# Shaping a nanobody against a sigma-70 region 4 domain protein

Target, an RNA polymerase sigma factor 70 region 4 type 2 domain-containing protein from a Bacillota bacterium: MKVLKHIKKYVEGELFNYPIYKEALLQIKENTFLQQSANNLVPATKDKVPHPFLDRSTIRMEASISAIEDVLSILPEKYRRLIELRYFRSYKVGQVVDELDICVRNFFNYRDEAISFFAVRFGLI

Starting nanobody: QVQLVESGGGLVQAEGSLRLSCLVSGDDFSISILGWYRQAPGKQREFVARIDINEALKYADSVRGRFTISKDNSKKTLYLQMGSLQPEDTAVYYCRLLGRGDYWGQGTQVTVSS

Predicted starting complex, target first:
């Protein structure tokens, strides 16, 4: 399945942001939980702890992380390793091809195939 | 499943040092947020240090400058070098891996005597 260039760029942006989003959400959740415990301002009720932040950026980050992790759980290992090195670890293409023992053409073919899985999960195709 | 096994805890005198290790089995080590937390008796579990996926380091203010977090991806091992230990560092120390799942070790006791 061929993916349009602007869809590829969007998916790549989300993949590059994945580690940043994970870190940001962890910090938000930990800060809210600690403040809730220290302040004890919420009444002792059976209601669940207030959500850390209900803004649109938090919701969007959570959706992106969930979608990416869904795809990672079903990707073949070679595609998953490529995504991890290139986007999560920020290896340059030359470093990825050396690490995976593949050629540059196969890197781009495998990259495009992997991106199509993400594009489908994101609802872009 | 991911399993985490801490080691290296024990009894040490104030101003002493310890090195904790956390051996991780299973997938995800190199793409997970890895961290150390601790819980003193009668207190809530608190953050100590973490390595983010991009390998940026973060420390709680109470340990900054005294503790060093590090990892070895090939050995799937997370470390915490603890220096200038004080009695208030006494706690059970927990290793945490946040990857596609959120996993905790069983903890290792660190006791710092006066």

The site is largely helical. The binder's Ile33 and Leu98 lie against target Leu26, while its Ile31 and Ile53 meet target Phe88. Nearby, the target presents acidic Glu23 and Glu30 and basic Lys22 and Arg89. Numbering is sequential along each chain, without an antibody scheme.

Every structure and binding outcome here is computed, not measured. Each step is compared with the reference, the best design so far.

## 1. Ile33Ser

Ile33Ser, in CDR1, ranks far worse. Isoleucine rests against target Lys22 and Leu26, and with serine no reliable complex is predicted. A small polar group probably cannot cover this aliphatic surface.

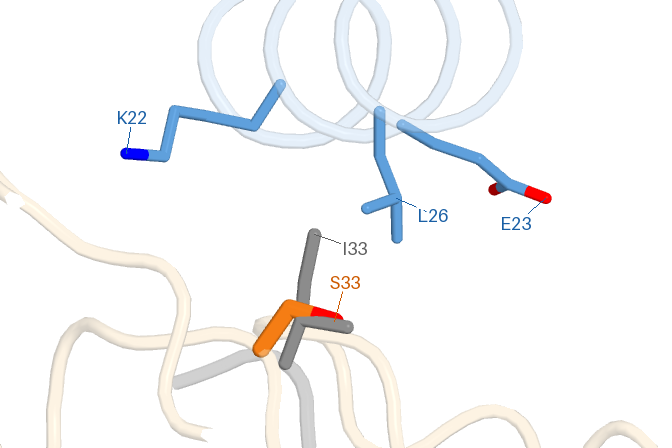
Ile33Ser, with the old side chain gray, the new one orange, and target Lys22, Glu23 and Leu26 blue. Dashes in these pictures mark polar contacts in a single prediction; a bond that most other predictions lack is treated as absent in the text.

## 2. Ile53Arg

In CDR2, Ile53Arg is predicted to be severely damaging. Isoleucine sits among target Tyr18, Pro19, Lys22 and Phe88, whereas the variant has no convincing placement. A long cation likely suits neither the rings nor the lysine's charge.

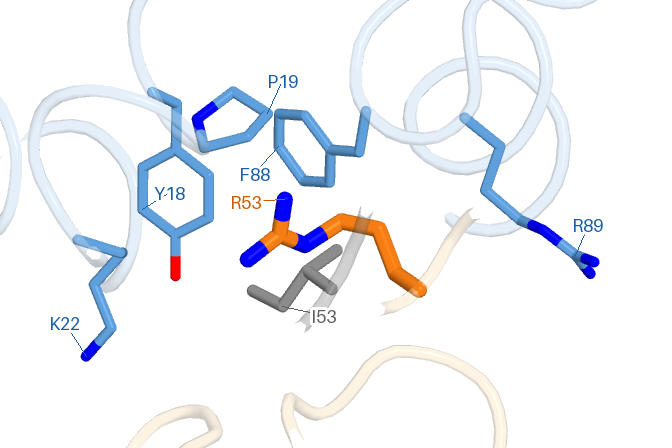
Ile53Arg with target Tyr18, Pro19, Lys22 and Phe88.

## 3. Ser30Asn and Arg50Tyr

With Ser30Asn in CDR1 and Arg50Tyr in CDR2, predicted affinity falls sharply. Ser30 only grazes target Arg89, while Arg50 leans on target Leu26. The variant's binding mode is uncertain, and neither mutation can be blamed alone.

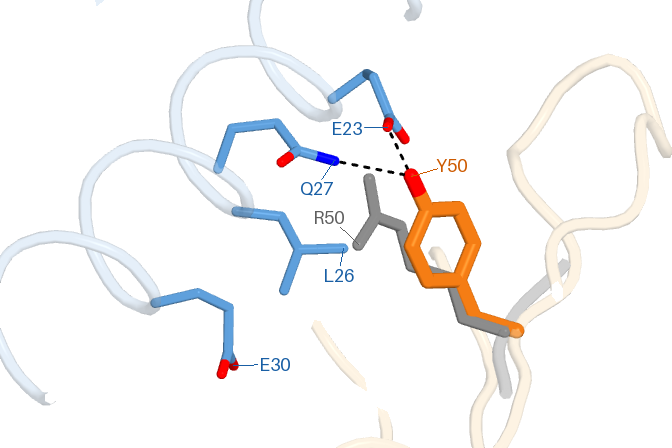
Arg50Tyr with target Glu23, Leu26, Gln27 and Glu30.

## 4. Arg50Lys and Asn54Gln

The CDR2 pair Arg50Lys and Asn54Gln ranks better and becomes the reference. Lysine keeps the contact with target Leu26 and adds a salt bridge to Glu23. The longer glutamine settles against target Pro19, which asparagine hardly reaches. Elsewhere, binder Asp102 pairs with target Lys29, and binder Asp52 stops pressing on target Glu23. Either mutation could supply the gain.

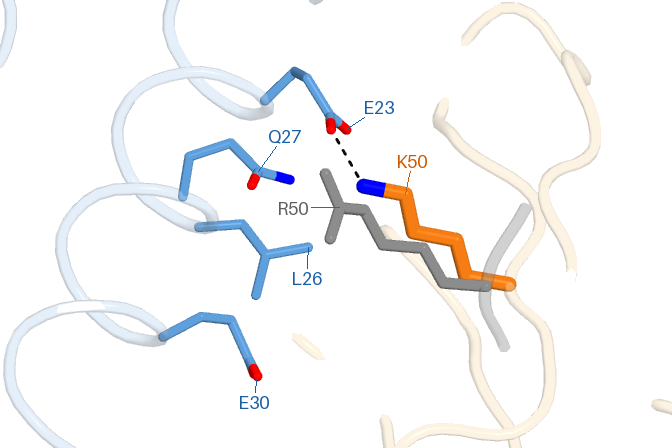
Arg50Lys with target Glu23, Leu26, Gln27 and Glu30.

## 5. Ile53Asp and Glu55Met

Predicted binding is much weaker with Ile53Asp and Glu55Met in CDR2, and no dependable complex emerges. The pair puts a charge where isoleucine meets target Tyr18, Pro19 and Lys22, and removes the acid that pairs with target Arg89. Both changes are plausibly costly.

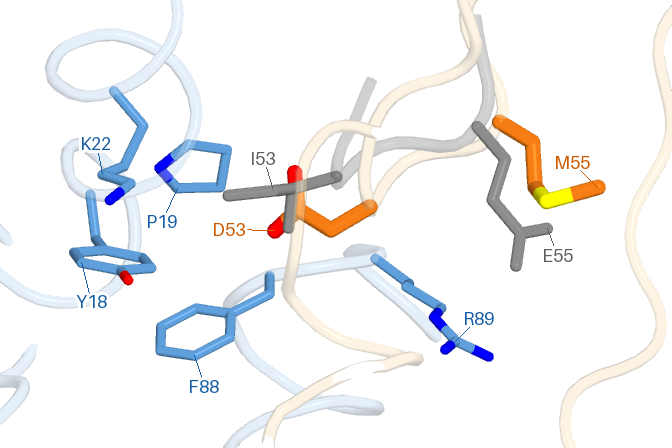
Ile53Asp and Glu55Met overlaid on the reference pose, with target Tyr18, Pro19, Lys22 and Arg89.

## 6. Asp52Leu

Asp52Leu, in CDR2, ranks far lower. Aspartate lies near target Glu23, an apparent repulsion that leucine replaces with packing. However, binder Lys50 trades target Glu23 and Leu26 for a salt bridge to Glu30, and binder Ile33 loses target Lys22. Disturbing these neighbours may cost more than relieving the repulsion gains.

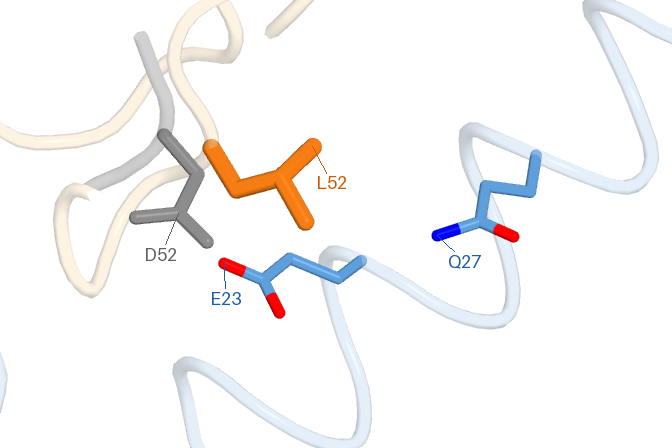
Asp52Leu beside target Glu23 and Gln27.

## 7. Asp52Ala and Leu98Asp

Combining Asp52Ala with Leu98Asp in CDR3 lowers predicted affinity. Alanine scarcely reaches target Glu23. Where leucine lies against target Leu26 and Lys29, Asp98 keeps Leu26 and forms salt bridges to Lys22 and Lys29. Binder Gln54 also gains a hydrogen bond to target Ser90.

These gains are perhaps outweighed as binder Lys50, Arg100 and Asp102 lose target Leu26, Asp70 and Lys29, respectively.

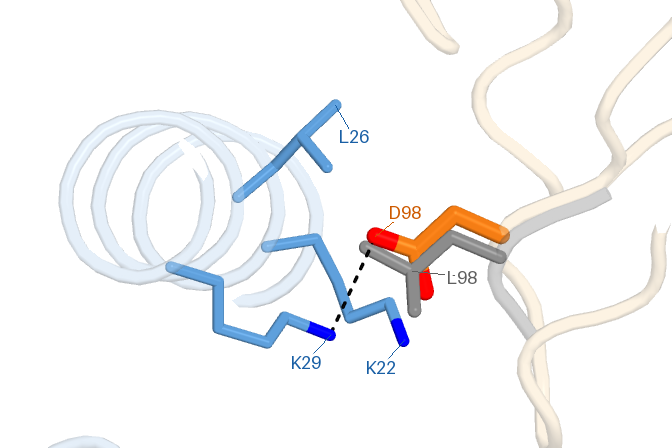
Leu98Asp with target Lys22, Leu26 and Lys29.

## 8. Glu55Asp and Gly99Ala

Glu55Asp with Gly99Ala, in CDR3, ranks worse. The shorter acid keeps the salt bridge to target Arg89 but no longer packs against it, and alanine preserves the backbone hydrogen bond to target Lys22. New contacts form with target Ser37 and the Phe88 backbone. Lost packing or reduced loop flexibility might explain the decline.

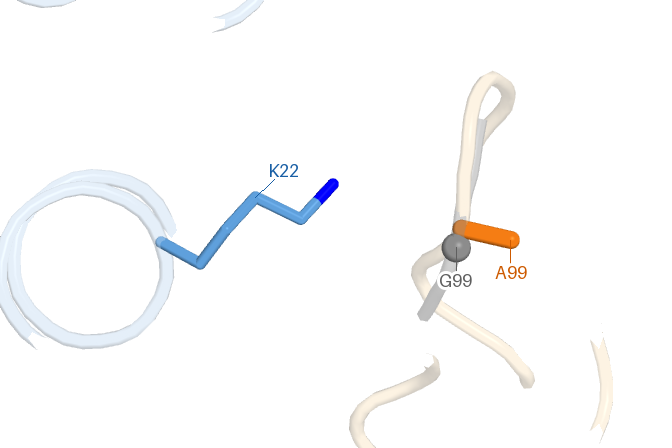
Gly99Ala beside target Lys22.

## 9. Lys50Tyr and Ile53Asp

Together, Lys50Tyr and Ile53Asp are predicted to be highly damaging, leaving the binder's position unresolved. Tyrosine cannot reproduce lysine's salt bridge to target Glu23, and aspartate probably fits poorly against target Tyr18 and Pro19. Their effects cannot be separated.

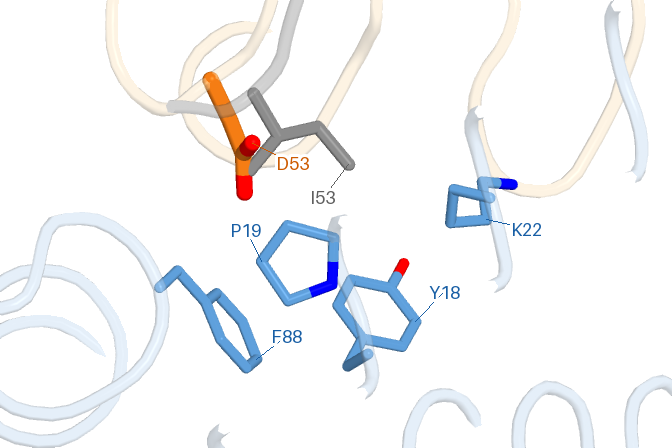
Ile53Asp overlaid on the reference pose, with target Tyr18, Pro19, Lys22 and Phe88.

## 10. Ile31Pro

With Ile31Pro in CDR1, predicted affinity rises, and the mutation is carried forward. Proline retains isoleucine's contacts with target Glu84 and Phe88 and adds Tyr18 and Leu72. Binder Arg100 also gains a hydrogen bond to target Ser73. The compact ring likely fits this mostly nonpolar patch and may stiffen the loop.

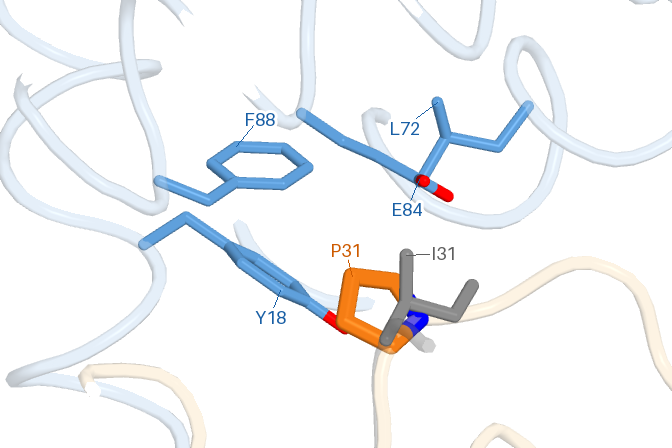
Ile31Pro among target Tyr18, Leu72, Glu84 and Phe88.

## 11. Gln54His and Leu98Ile

Gln54His plus Leu98Ile ranks far worse, with no trustworthy arrangement of the chains. In the reference, glutamine covers target Pro19, and leucine spans target Lys22, Leu26 and Lys29. A rigid ring or a shifted branch point could spoil these fits.

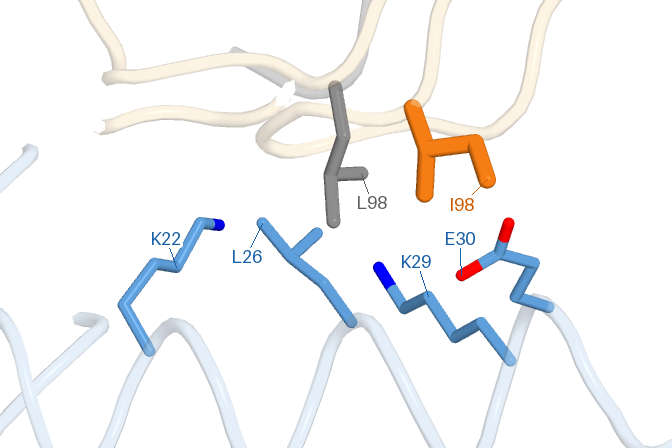
Leu98Ile with target Lys22, Leu26, Lys29 and Glu30.

## 12. Ser30Asp and Ile53Gly

Introducing Ser30Asp and Ile53Gly makes predicted binding far weaker and the pose uncertain. Serine just brushes target Glu69, which could repel aspartate. Glycine removes the side chain that covers target Tyr18, Pro19 and Lys22.

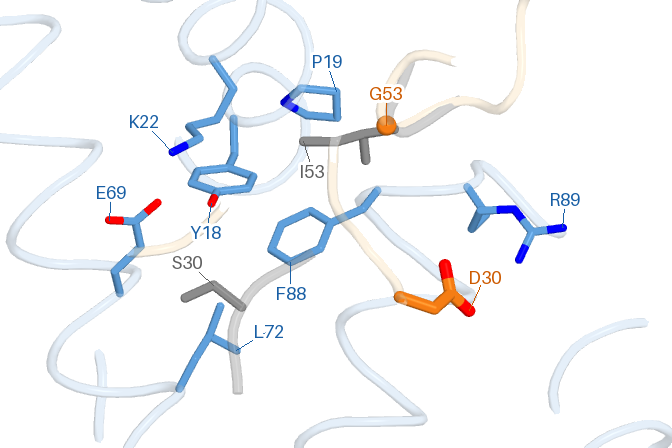
Ile53Gly and Ser30Asp overlaid on the reference pose, with target Tyr18, Pro19, Lys22 and Glu69.

## 13. Ile53Val and Gly99Arg

The variant carrying Ile53Val and Gly99Arg ranks much lower and cannot be placed reliably. Valine may underfill the patch at target Tyr18 and Pro19, or arginine may crowd the site where glycine's backbone bonds to target Lys22.

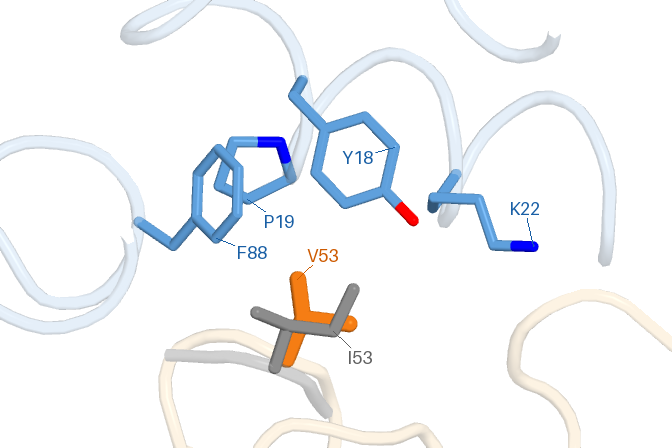
Ile53Val overlaid on the reference pose, with target Tyr18, Pro19, Lys22 and Phe88.

## 14. Ser30Arg and Asp102Glu

When Ser30Arg joins Asp102Glu in CDR3, predicted affinity falls steeply and no clear binding mode remains. Arginine adds bulk near target Glu69, while glutamate lengthens the acid paired with target Lys29. Both charges look suitable, so the contacts leave this result unexplained.

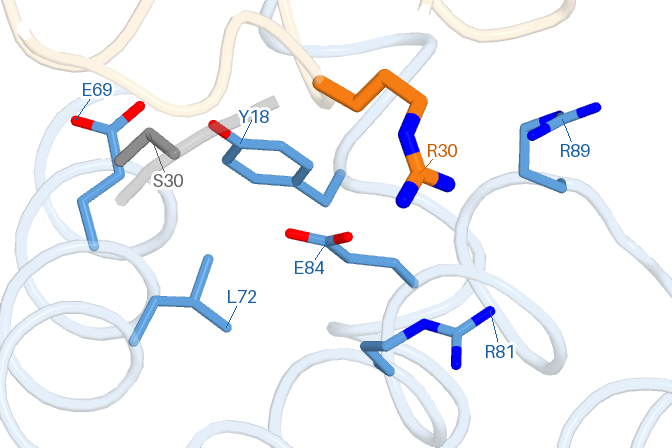
Ser30Arg overlaid on the reference pose, with target Glu69, Leu72, Glu84 and Arg89.

## 15. Leu34Met and Lys50Arg

Leu34Met in CDR1, with the reversion Lys50Arg, ranks higher, and both enter the reference. Lysine pairs only with target Glu23, whereas arginine's broad charged group bridges Glu23 and Glu30, and the residue also contacts Leu26. Binder Gln54 gains a hydrogen bond to the target's Phe88 backbone.

Position 34 makes no lasting target contact but might act indirectly. Since step 4 improves with the opposite swap, also paired, arginine is not established as superior to lysine.

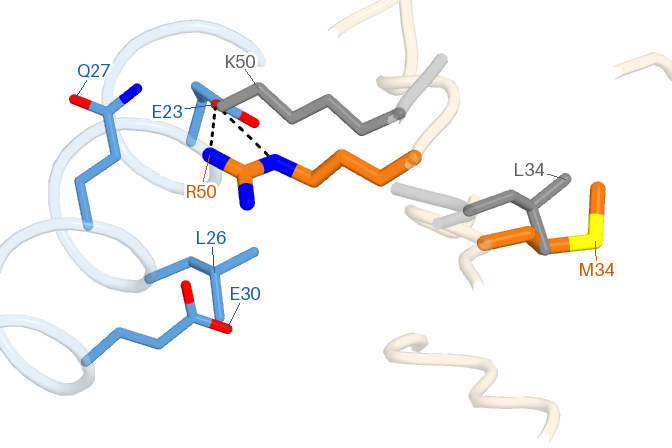
Lys50Arg and Leu34Met with target Glu23, Leu26, Gln27 and Glu30.

## 16. Lys58His and Arg100Asn

Lys58His in CDR2 and Arg100Asn in CDR3 together rank far worse. Histidine meets target Glu23 more closely than lysine does. Asparagine, however, gives up arginine's packing against target Glu69, salt bridge to Asp70 and hydrogen bond to Ser73. The binder shifts, and its Pro31 leaves target Tyr18, suggesting that Arg100 may be an anchor.

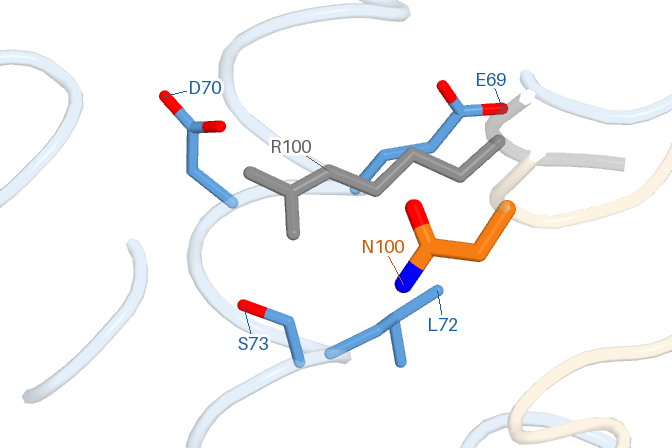
Arg100Asn with target Glu69, Asp70, Leu72 and Ser73.

## 17. Asp28Asn and Glu55Gly

With Asp28Asn in CDR1 and Glu55Gly, predicted binding is weaker. Position 28 has no consistent target contact either way. Glycine forfeits the salt bridge to target Arg89, a plausible cause, although contacts also rearrange elsewhere: binder Ser30 gains target Glu84, while binder Phe29 loses target Arg80.

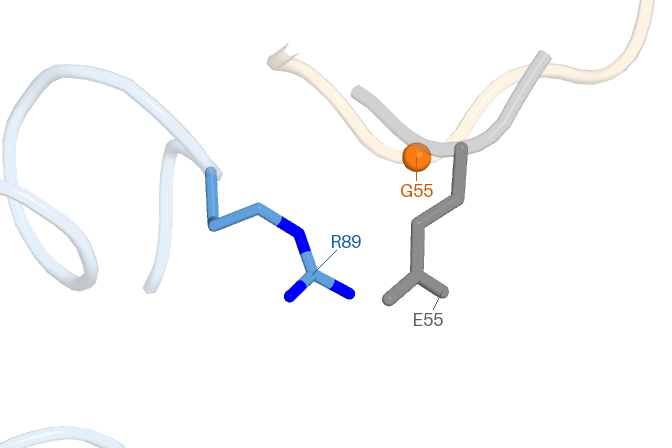
Glu55Gly beside target Arg89.

## 18. Arg50Asn

Arg50Asn is predicted to be very damaging, and the complex is no longer well defined. Short, neutral asparagine cannot replace the salt bridges to target Glu23 and Glu30 and may miss Leu26. This single mutation suggests that position 50 needs reach and positive charge.

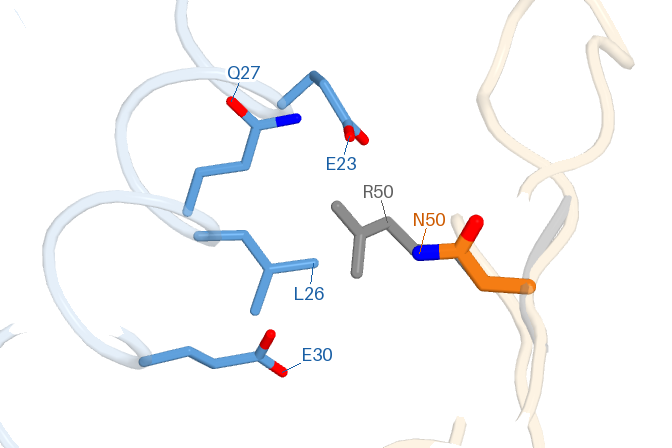
Arg50Asn overlaid on the reference pose, with target Glu23, Leu26, Gln27 and Glu30.

## What the predictions favor

The best design, from step 15, ranks far above the start and carries Ile31Pro, Leu34Met and Asn54Gln, with arginine restored at position 50.

Final nanobody: QVQLVESGGGLVQAEGSLRLSCLVSGDDFSPSIMGWYRQAPGKQREFVARIDIQEALKYADSVRGRFTISKDNSKKTLYLQMGSLQPEDTAVYYCRLLGRGDYWGQGTQVTVSS

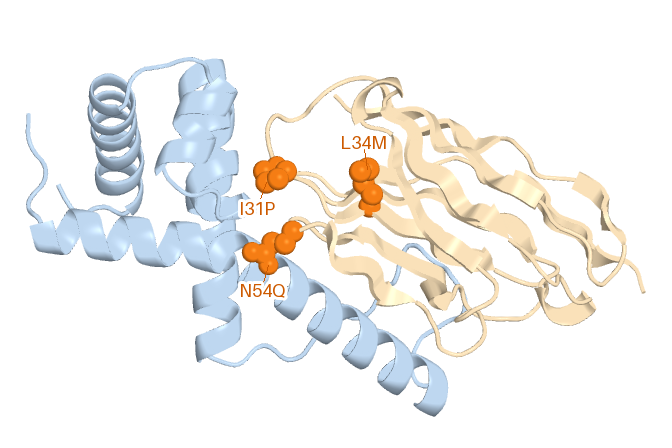
The final complex, with the target pale blue, the binder pale orange, and side chains that differ from the start as orange spheres.

The predictions favor a closely fitted nonpolar centre: binder Pro31 against target Tyr18 and Phe88, Ile53 against target Tyr18, Pro19 and Lys22, and Ile33 and Leu98 against target Lys22 and Leu26. Single mutations support the choices at 31, 33 and 53.

Around it, they favor long, complementary charges. Binder position 50 needs a cation facing target Glu23 and Glu30, with binder Tyr37 and Arg96, both untested, also engaging Glu30. Paired mutations suggest keeping binder Glu55 for target Arg89, Arg100 for target Asp70, Gln54 for target Pro19 and Phe88, and Gly99 for target Lys22.

They disfavor small polar or charged replacements in the centre, neutral residues at 50, and leucine in place of binder Asp52. An added salt bridge or a relieved repulsion can still accompany a lower rank, so each mutation is best judged across the whole interface.